Biochemist: What is the target?

Structural biologist: UPF0102 protein HMPREF9089_00058 from [Eubacterium] brachy, possibly just one domain. The site is a helical face of mixed basic and hydrophobic residues, with neighbouring strands and loops.

Biochemist: The target sequence is MNNIAIGSFGEDVAIRYLEMRGYRVIAKNFKCRLGEIDIIAEKRDEIIFVEVKTRTNNKFGMPSEAVGKKKALRIRKAAAVYLLCNKRQNAKIRFDIFEILLNQMEGAF

The starting binder, a nanobody, is EVQLVESGGGLVQAGESLRLSCAASGSIFDTDIMGWYRQPPGKQREGVAAIVGADDTVYAESVKGRFAISKANAKNTVYLQMNSLRPEDTAVYYCKVLGRKGAYWGQGTQVTVSS

Structure prediction before any mutation:
């Protein structure tokens, strides 16, 4: 299993979980010259821009690091591109990290 | 809380230029997105241009190469330089600041371009 497959699986999990929480996913893997966004979703009067992080490391405890300043700026730039064509002019905007930790306990029996 | 005041609209002939200004009161952060939207007569509001930080700019395809968005250093002021104006640019132009808690809009300024 390679890192591309794990990342794609994590994005699918995040999408399904967000839909279960009442979000409607309106775009995935949005890319433009200025940046990219893993998931764009909406719920009521809110649009969220989501960065998905998938880990297969077995370490527990502290959450993963926050999105770095450069990455956060690129995500905000890509959001600005997306919003120029969006009709939801009064929506609240939120930027989220969706973190997934995969932990398989092999040989537990 | 952010308040926005637009200025610089007016009536011009096709091919002429206008410069719109938007003064923001309140706290504006480097990561906030400032921009311009417009509402043509009888149409939905559409995005025109946005700026992030000092000079990272984005434009709608219909205005690329004709319009330029900029910010004044040390001021909470954003500008839209509109060159080579066309009748289809006729609209009410709105300033917008998009921050963590949502969008703030100005009252709008009318731009009318006659042929």
């Amino acid at each position: 299993m390679n890192n591309i497959a794990i990342g794609s699986f994590g994005e699918d999990v995040a999408i399904r979980y967000l839909e279960m929480r009442g979000y409607r996913v309106i775009a995935k893997n949005f890319k433009c010259r200025l940046g990219e966004i893993d998931i764009i979703a909406e719920k009521r009067d809110e649009i969220i821009f989501v960065e998905v992080k998938t880990r297969t490391n077995n370490k527990f405890g502290m959450p993963s690091e926050a999105v770095g300043k450069k990455k956060a700026l690129r995500i905000r730039k890509a959001a600005a591109v997306y919003l120029l064509c969006n009709k939801r002019q009064n929506a609240k905007i939120r930027f989220d990290i969706f973190e997934i930790l995969l932990n398989q306990m092999e040989g537990a029996f | 809380e952010v308040q926005l005041v637009e200025s610089g609209g007016g009536l011009v002939q096709a091919g002429e230029s206008l410069r719109l200004s938007c003064a923001a009161s309140g706290s504006i952060f480097d990561t906030d997105i400032m921009g311009w939207y417009r509402q043509p007569p009888g149409k939905q509001r559409e995005g025109v241009a946005a700026i992030v930080g000092a000079d990272d700019t984005v434009y709608a395809e219909s205005v690329k190469g004709r319009f330029a968005i900029s910010k004044a250093n040390a001021k909470n002021t954003v500008y839209l330089q509109m060159n080579s104006l066309r009748p289809e640019d006729t609209a009410v132009y709105y300033c917008k600041v998009l921050g963590r808690k949502g969008a703030y809009w100005g009252q709008g300024t009318q731009v009318t371009v006659s042929s």

Structural biologist: Numbering is sequential along each chain, without an antibody scheme. All structures and binding effects here come from computation, not experiment. Each design is compared with the reference, the best so far, initially this nanobody.

Biochemist: Tell me if the binder mutation I33V compromises binding.

Structural biologist: Yes, severely, the prediction says. I33 in CDR1 rests against target A80, and with valine no reliable pose emerges. That small target residue may need isoleucine's extra reach.

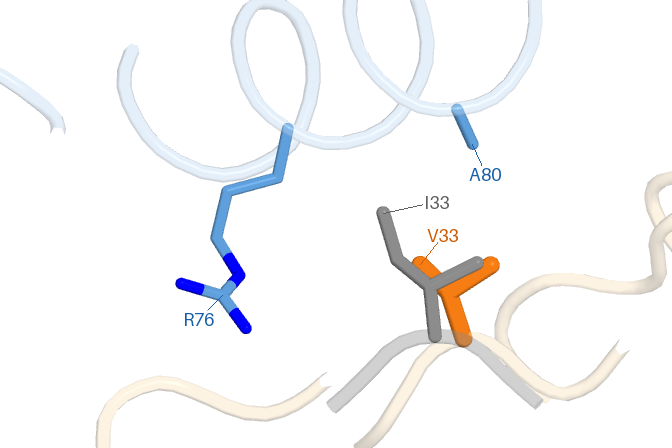
I33V near target R76 and A80, with the old side chain gray, the new one orange and target residues blue. The close-ups each come from a single predicted structure, whose polar contacts are dashed; the description keeps to bonds found in a majority of the models.

Biochemist: Does V58T strengthen, weaken or preserve binding?

Structural biologist: Weakens it greatly, by this estimate. V58 in CDR2 lies against target V81 and L84, and the mutant has no convincing placement. Threonine is similar in shape, but its hydroxyl probably suits this greasy patch poorly.

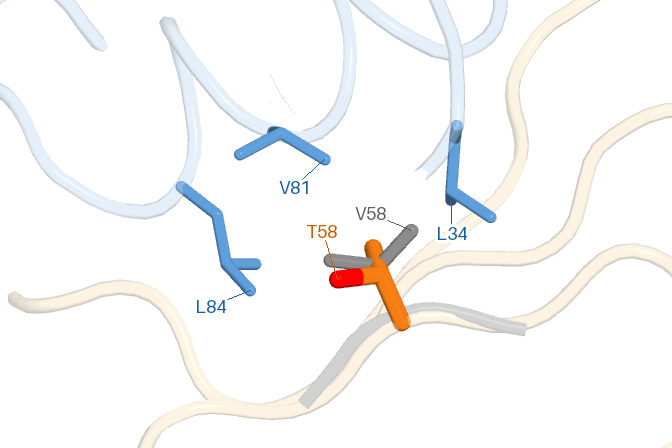
V58T near target L34, V81 and L84.

Biochemist: Is R100V likely to hurt the interaction?

Structural biologist: Yes, it likely does. R100 in CDR3 only grazes target I93, so the contacts don't explain why the valine version's pose becomes uncertain.

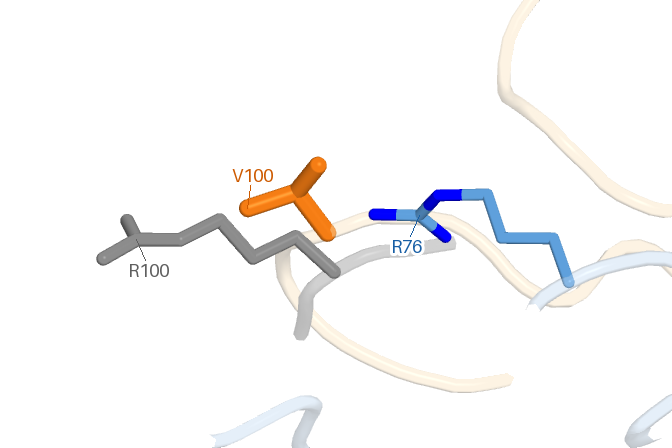
R100V overlaid on the reference pose, near target R76.

Biochemist: Sort T31N with K101Y: stronger binder, weaker binder, or no change.

Structural biologist: Essentially no predicted change. T31 in CDR1 presses against target R76, which asparagine merely brushes. In CDR3, lysine and tyrosine at 101 both skim target K92. The reference stays.

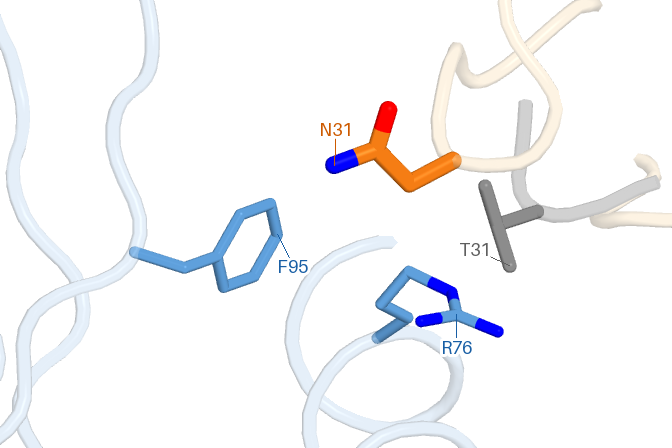
T31N near target R76 and F95.

Biochemist: Does T31S reduce binding?

Structural biologist: No, predicted binding holds, without displacing the reference. Serine trades threonine's packing on target R76 for light contact with L73 and R76, suggesting that threonine's methyl contributes little.

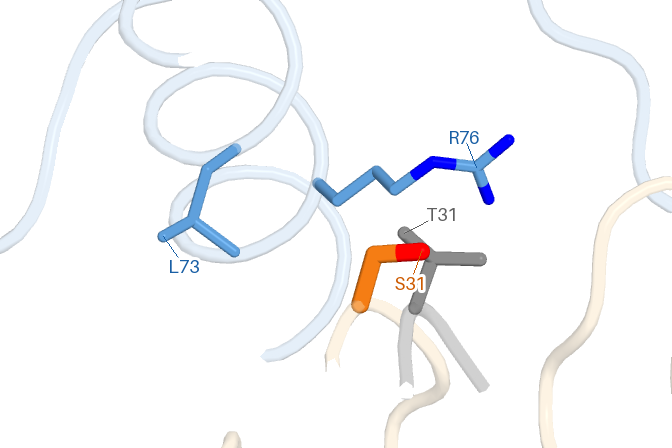
T31S near target L73 and R76.

Biochemist: Tell me if V58F compromises binding.

Structural biologist: Yes, predicted binding falls sharply, and no dependable pose remains. The ring is hydrophobic, but probably too bulky for valine's place against target V81 and L84.

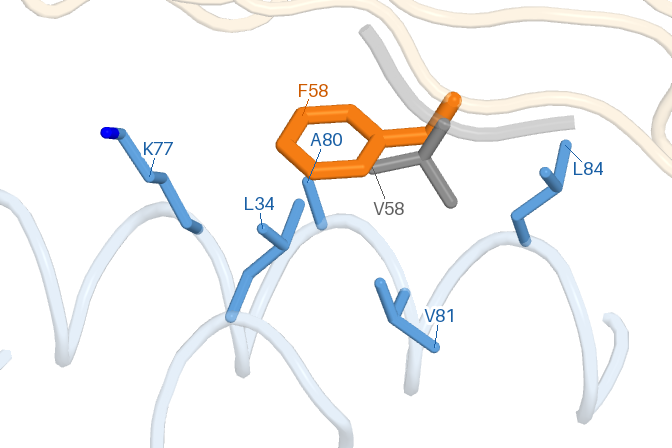
V58F near target A80, V81 and L84.

Biochemist: What is your estimate for L98I?

Structural biologist: It strengthens predicted binding and becomes the reference. This CDR3 residue keeps its packing on target I93 and adds a backbone hydrogen bond with R76. Binder T31 gains one with R76 too, and binder D56 now meets target L34. Branching nearer the backbone may settle the loop more favorably.

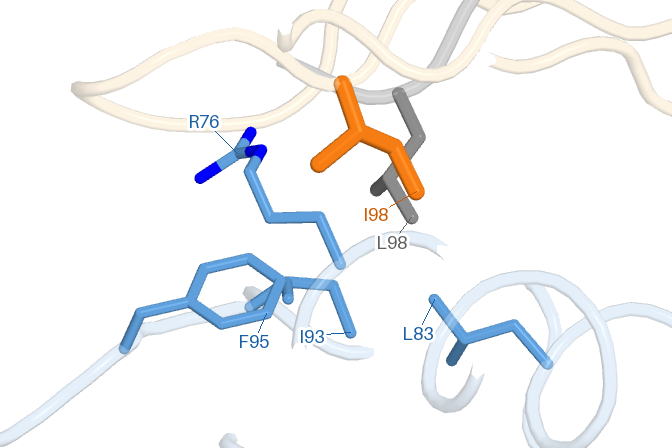
L98I near target R76, L83, I93 and F95.

Biochemist: Are T31Y, I33T and I98V together likely to hurt?

Structural biologist: Yes, probably a great deal. All three original residues contact target R76, with I33 also on A80 and I98 on I93, and the mutant cannot be placed confidently. Shortening both isoleucines could remove packing, but no mutation is isolated.

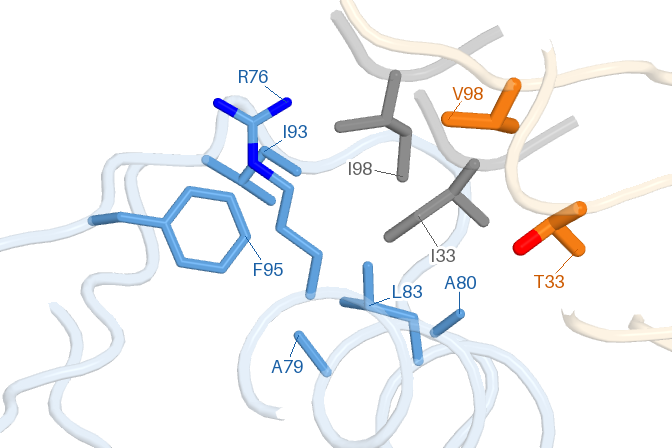
I33T and I98V near target R76, A80 and I93.

Biochemist: Which bin for A50Y with V52N?

Structural biologist: Much weaker binder, as modelled, with no trustworthy pose. In CDR2, A50 sits lightly by target A80 and L84, while V52 leans on K77. Tyrosine may crowd the helix, or asparagine may pack poorly along the lysine's hydrocarbon stem.

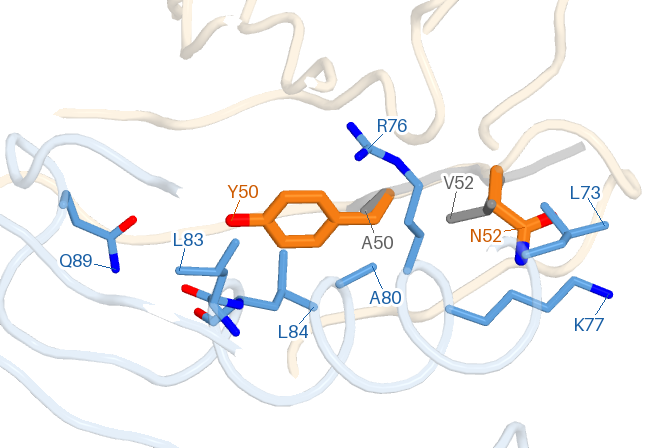
A50Y and V52N overlaid on the reference pose, near target K77, A80 and L84.

Biochemist: Do D30I, T31L and D56G reduce binding?

Structural biologist: No, they increase predicted binding, and all three enter the reference. L31 packs against target A72, L73 and R76, keeping the backbone hydrogen bond. Position 30 still just skims target L73. G56 gives up aspartate's packing and its salt bridge to target K77, but binder D55 takes over the bridge. Leucine's hydrophobic coverage is a plausible cause, though not isolated.

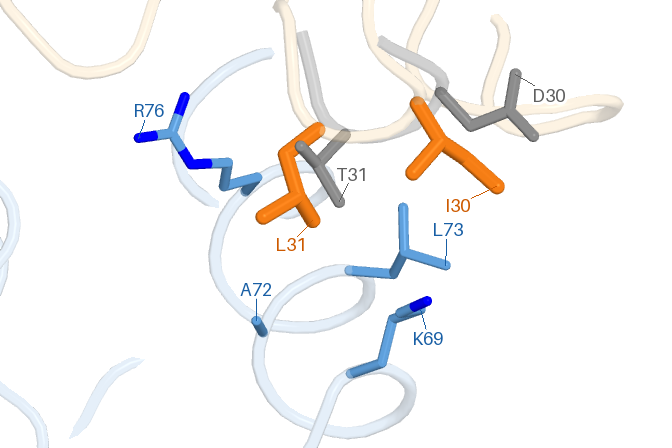
T31L and D30I near target A72, L73 and R76.

Biochemist: Tell me if K96Y compromises binding.

Structural biologist: Yes, heavily, in the model. K96 in CDR3 hydrogen-bonds to the backbone of target Q89, whereas tyrosine only brushes A80. The binder shifts, making new contacts but losing L31's hold on target A72, L73 and R76. The lysine may help keep it aligned.

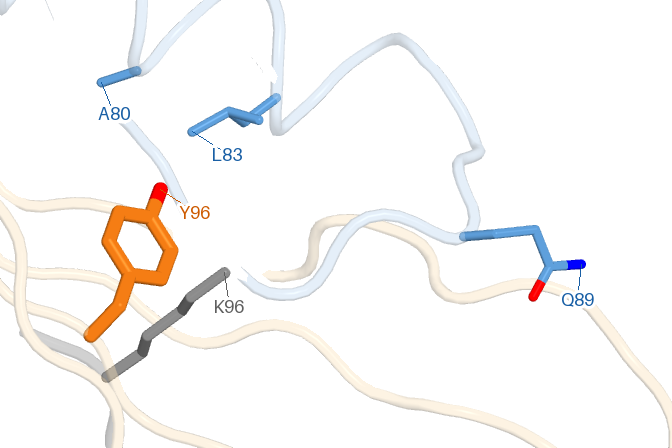
K96Y near target A80, L83 and Q89.

Biochemist: Do L31F, K96P and G99Y strengthen, weaken or preserve binding?

Structural biologist: Weaken it greatly, by this estimate, leaving the pose unresolved. Proline cannot supply lysine's hydrogen bond to target Q89, and rings replace L31 on the target helix and tiny G99 beside target R76. Any could be responsible.

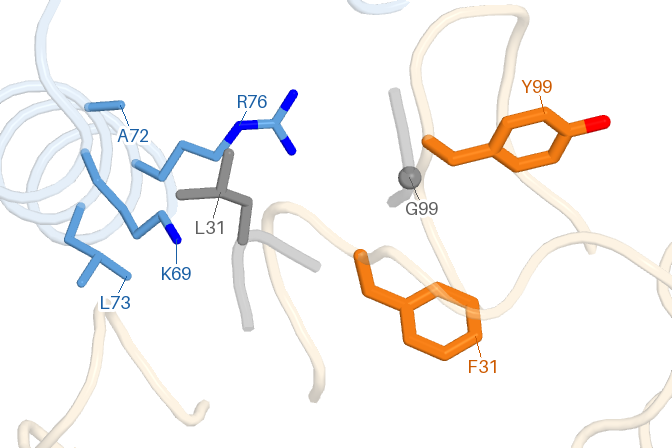
L31F and G99Y overlaid on the reference pose, near target A72, L73 and R76.

Biochemist: Is L31I likely to hurt?

Structural biologist: Yes, the expected loss is large. Leucine covers target A72, L73 and R76, but isoleucine makes no lasting contact. The pose moves: binder D32 forms a salt bridge with target R76, while binder Y37 and V52 lose their packing on Q89 and K77. Shape apparently matters beyond hydrophobicity.

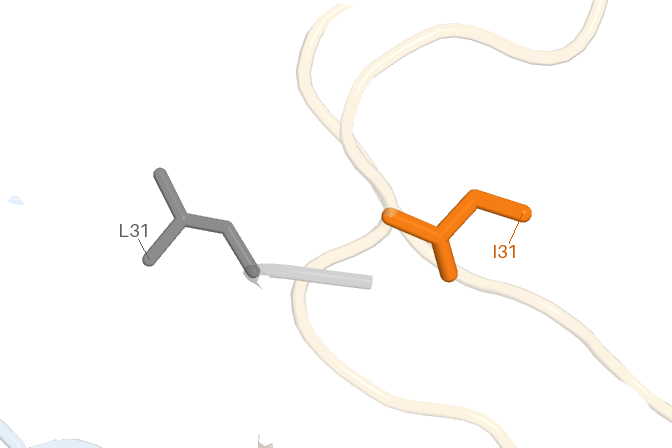
L31I with the old binder overlaid on the new pose, and no target residue near enough to draw.

Biochemist: Sort I30W, D32E and V58I, taken together.

Structural biologist: A far weaker binder is predicted, without a credible pose. I30 and D32 only graze target L73 and R76, respectively, while V58 fits against V81 and L84. Crowding at 58 would agree with V58F, but all three side chains grow.

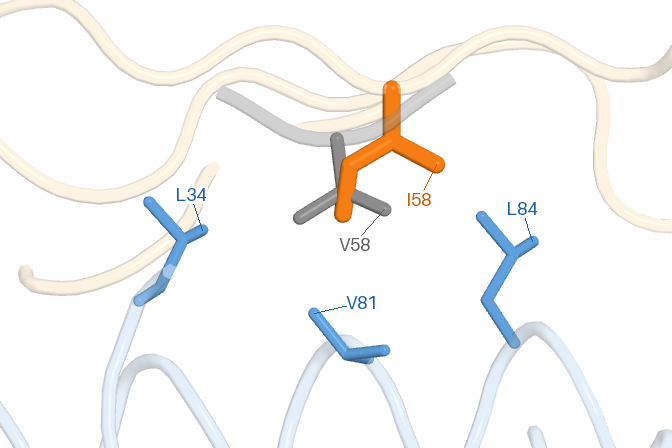
V58I near target L34, V81 and L84.

Biochemist: Do L31G, V52N and G56L reduce binding?

Structural biologist: Yes, drastically, by prediction, and no pose is secure. Glycine removes the side chain covering target A72 and L73, asparagine replaces valine against R76 and K77, and leucine adds bulk near L34. Lost hydrophobic packing is a reasonable guess.

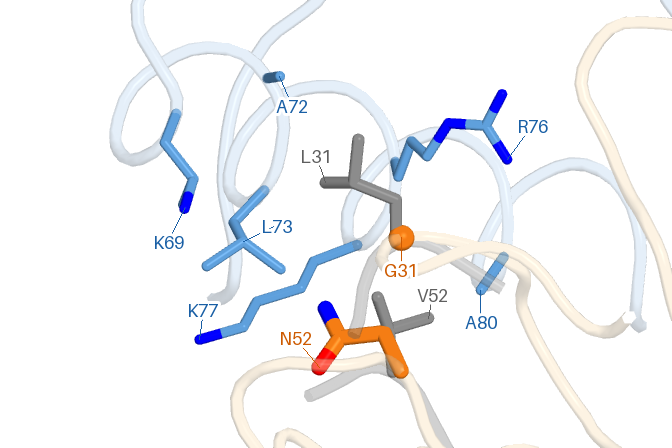
L31G and V52N overlaid on the reference pose, near target L73, R76 and K77.

Biochemist: Tell me if A50G with R100N compromises binding.

Structural biologist: Yes, predicted binding drops steeply, with no reliable placement. A50 makes only slight contact with target A80 and L84, as does R100 with R76, so the contacts offer little explanation.

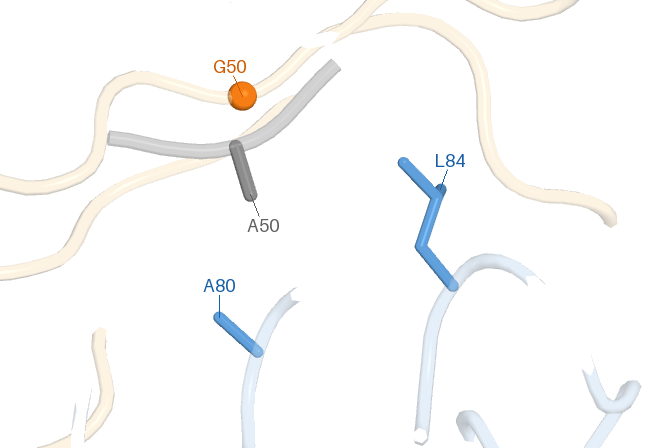
A50G near target A80 and L84.

Biochemist: What is your estimate for F29S with G56F?

Structural biologist: Stronger predicted binding, so both join the reference. Glycine scarcely reaches target L34 and K77, whereas F56 packs on both and on V81. Binder I33 adds target A79, and framework R45 hydrogen-bonds to target Q89 and N90, although L31's packing on R76 and the D55 salt bridge disappear. Position 29 has no stable contact either way, so the ring is the likelier contributor, though it isn't tested alone.

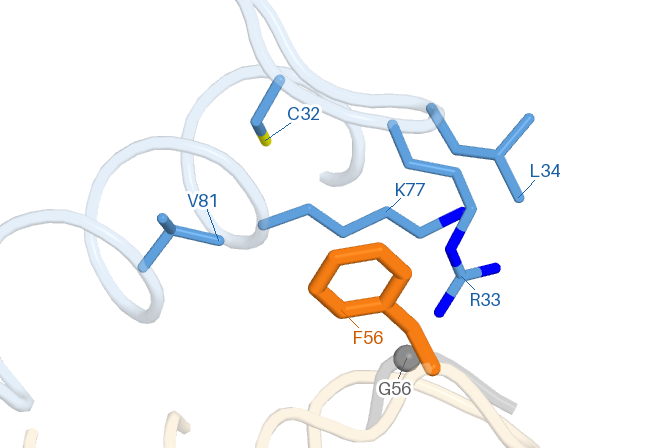
G56F near target L34, K77 and V81.

Biochemist: Are I30D, L31N and F56V likely to hurt?

Structural biologist: Yes, likely by a wide margin. D30 loses isoleucine's light contacts. N31 hydrogen-bonds to target R76 instead of covering A72 and L73, and V56 meets target L73 and K77 rather than L34 and V81. Binder I33 also loses packing. New polar contacts seemingly cannot replace the hydrophobic ones.

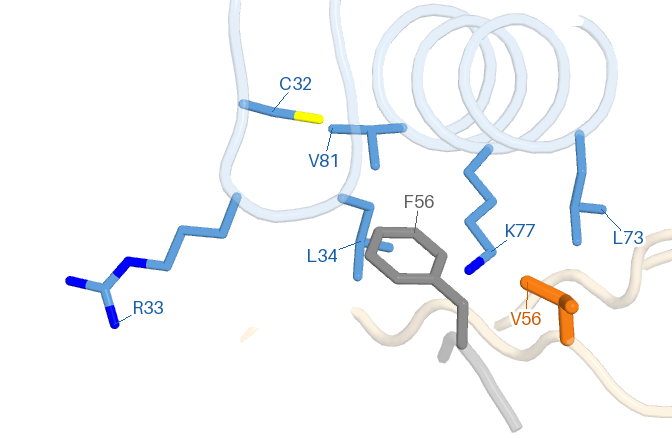
F56V near target L34, L73, K77 and V81.

Biochemist: Which bin for I30F with I33L?

Structural biologist: Much weaker binder, as computed, with an uncertain pose. I30 just brushes target K69 and L73, while I33 nestles against R76, A79 and A80. Given I33V, a shape mismatch at 33 is plausible, but phenylalanine could contribute.

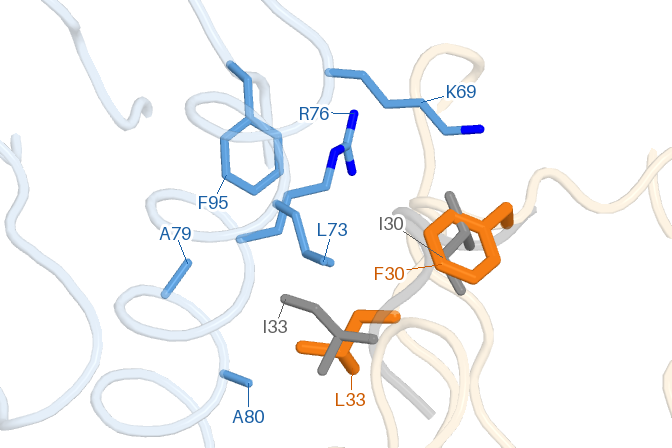
I33L and I30F near target L73, R76, A79 and A80.

Biochemist: Which design is best overall?

Structural biologist: The one carrying F29S, D30I, T31L, D56F and L98I. Its predicted binding is far better than the start's, with moderate confidence in the interface.

Its sequence is EVQLVESGGGLVQAGESLRLSCAASGSISILDIMGWYRQPPGKQREGVAAIVGADFTVYAESVKGRFAISKANAKNTVYLQMNSLRPEDTAVYYCKVIGRKGAYWGQGTQVTVSS

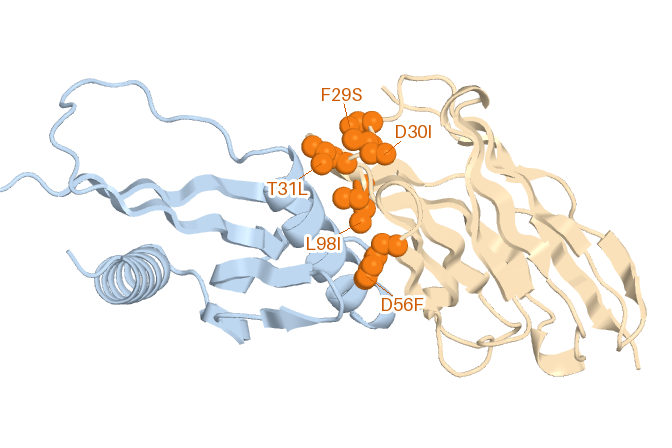
The final complex, target pale blue and binder pale orange, with side chains that differ from the start as orange spheres.

Biochemist: So what does this target want from a binder?

Structural biologist: The predictions favor closely fitted hydrophobic side chains along its helix: leucine at binder 31 against A72 and L73, isoleucine at 33 against R76, A79 and A80, valine at 52 against R76 and K77, phenylalanine at 56 across L34, K77 and V81, and valine at 58 on L84. Isoleucine at 98 covers target I93, while backbone hydrogen bonds at 98 and 99 engage target R76. Around target Q89, they favor hydrogen bonds from binder R45 and K96 and packing from framework Y37 and W105. A salt bridge to target K77 appears dispensable.

They disfavor shortening I33, polarity or bulk at 58, and replacing K96 or R100. Even leucine and isoleucine aren't interchangeable: the models prefer leucine at 31 and isoleucine at 98.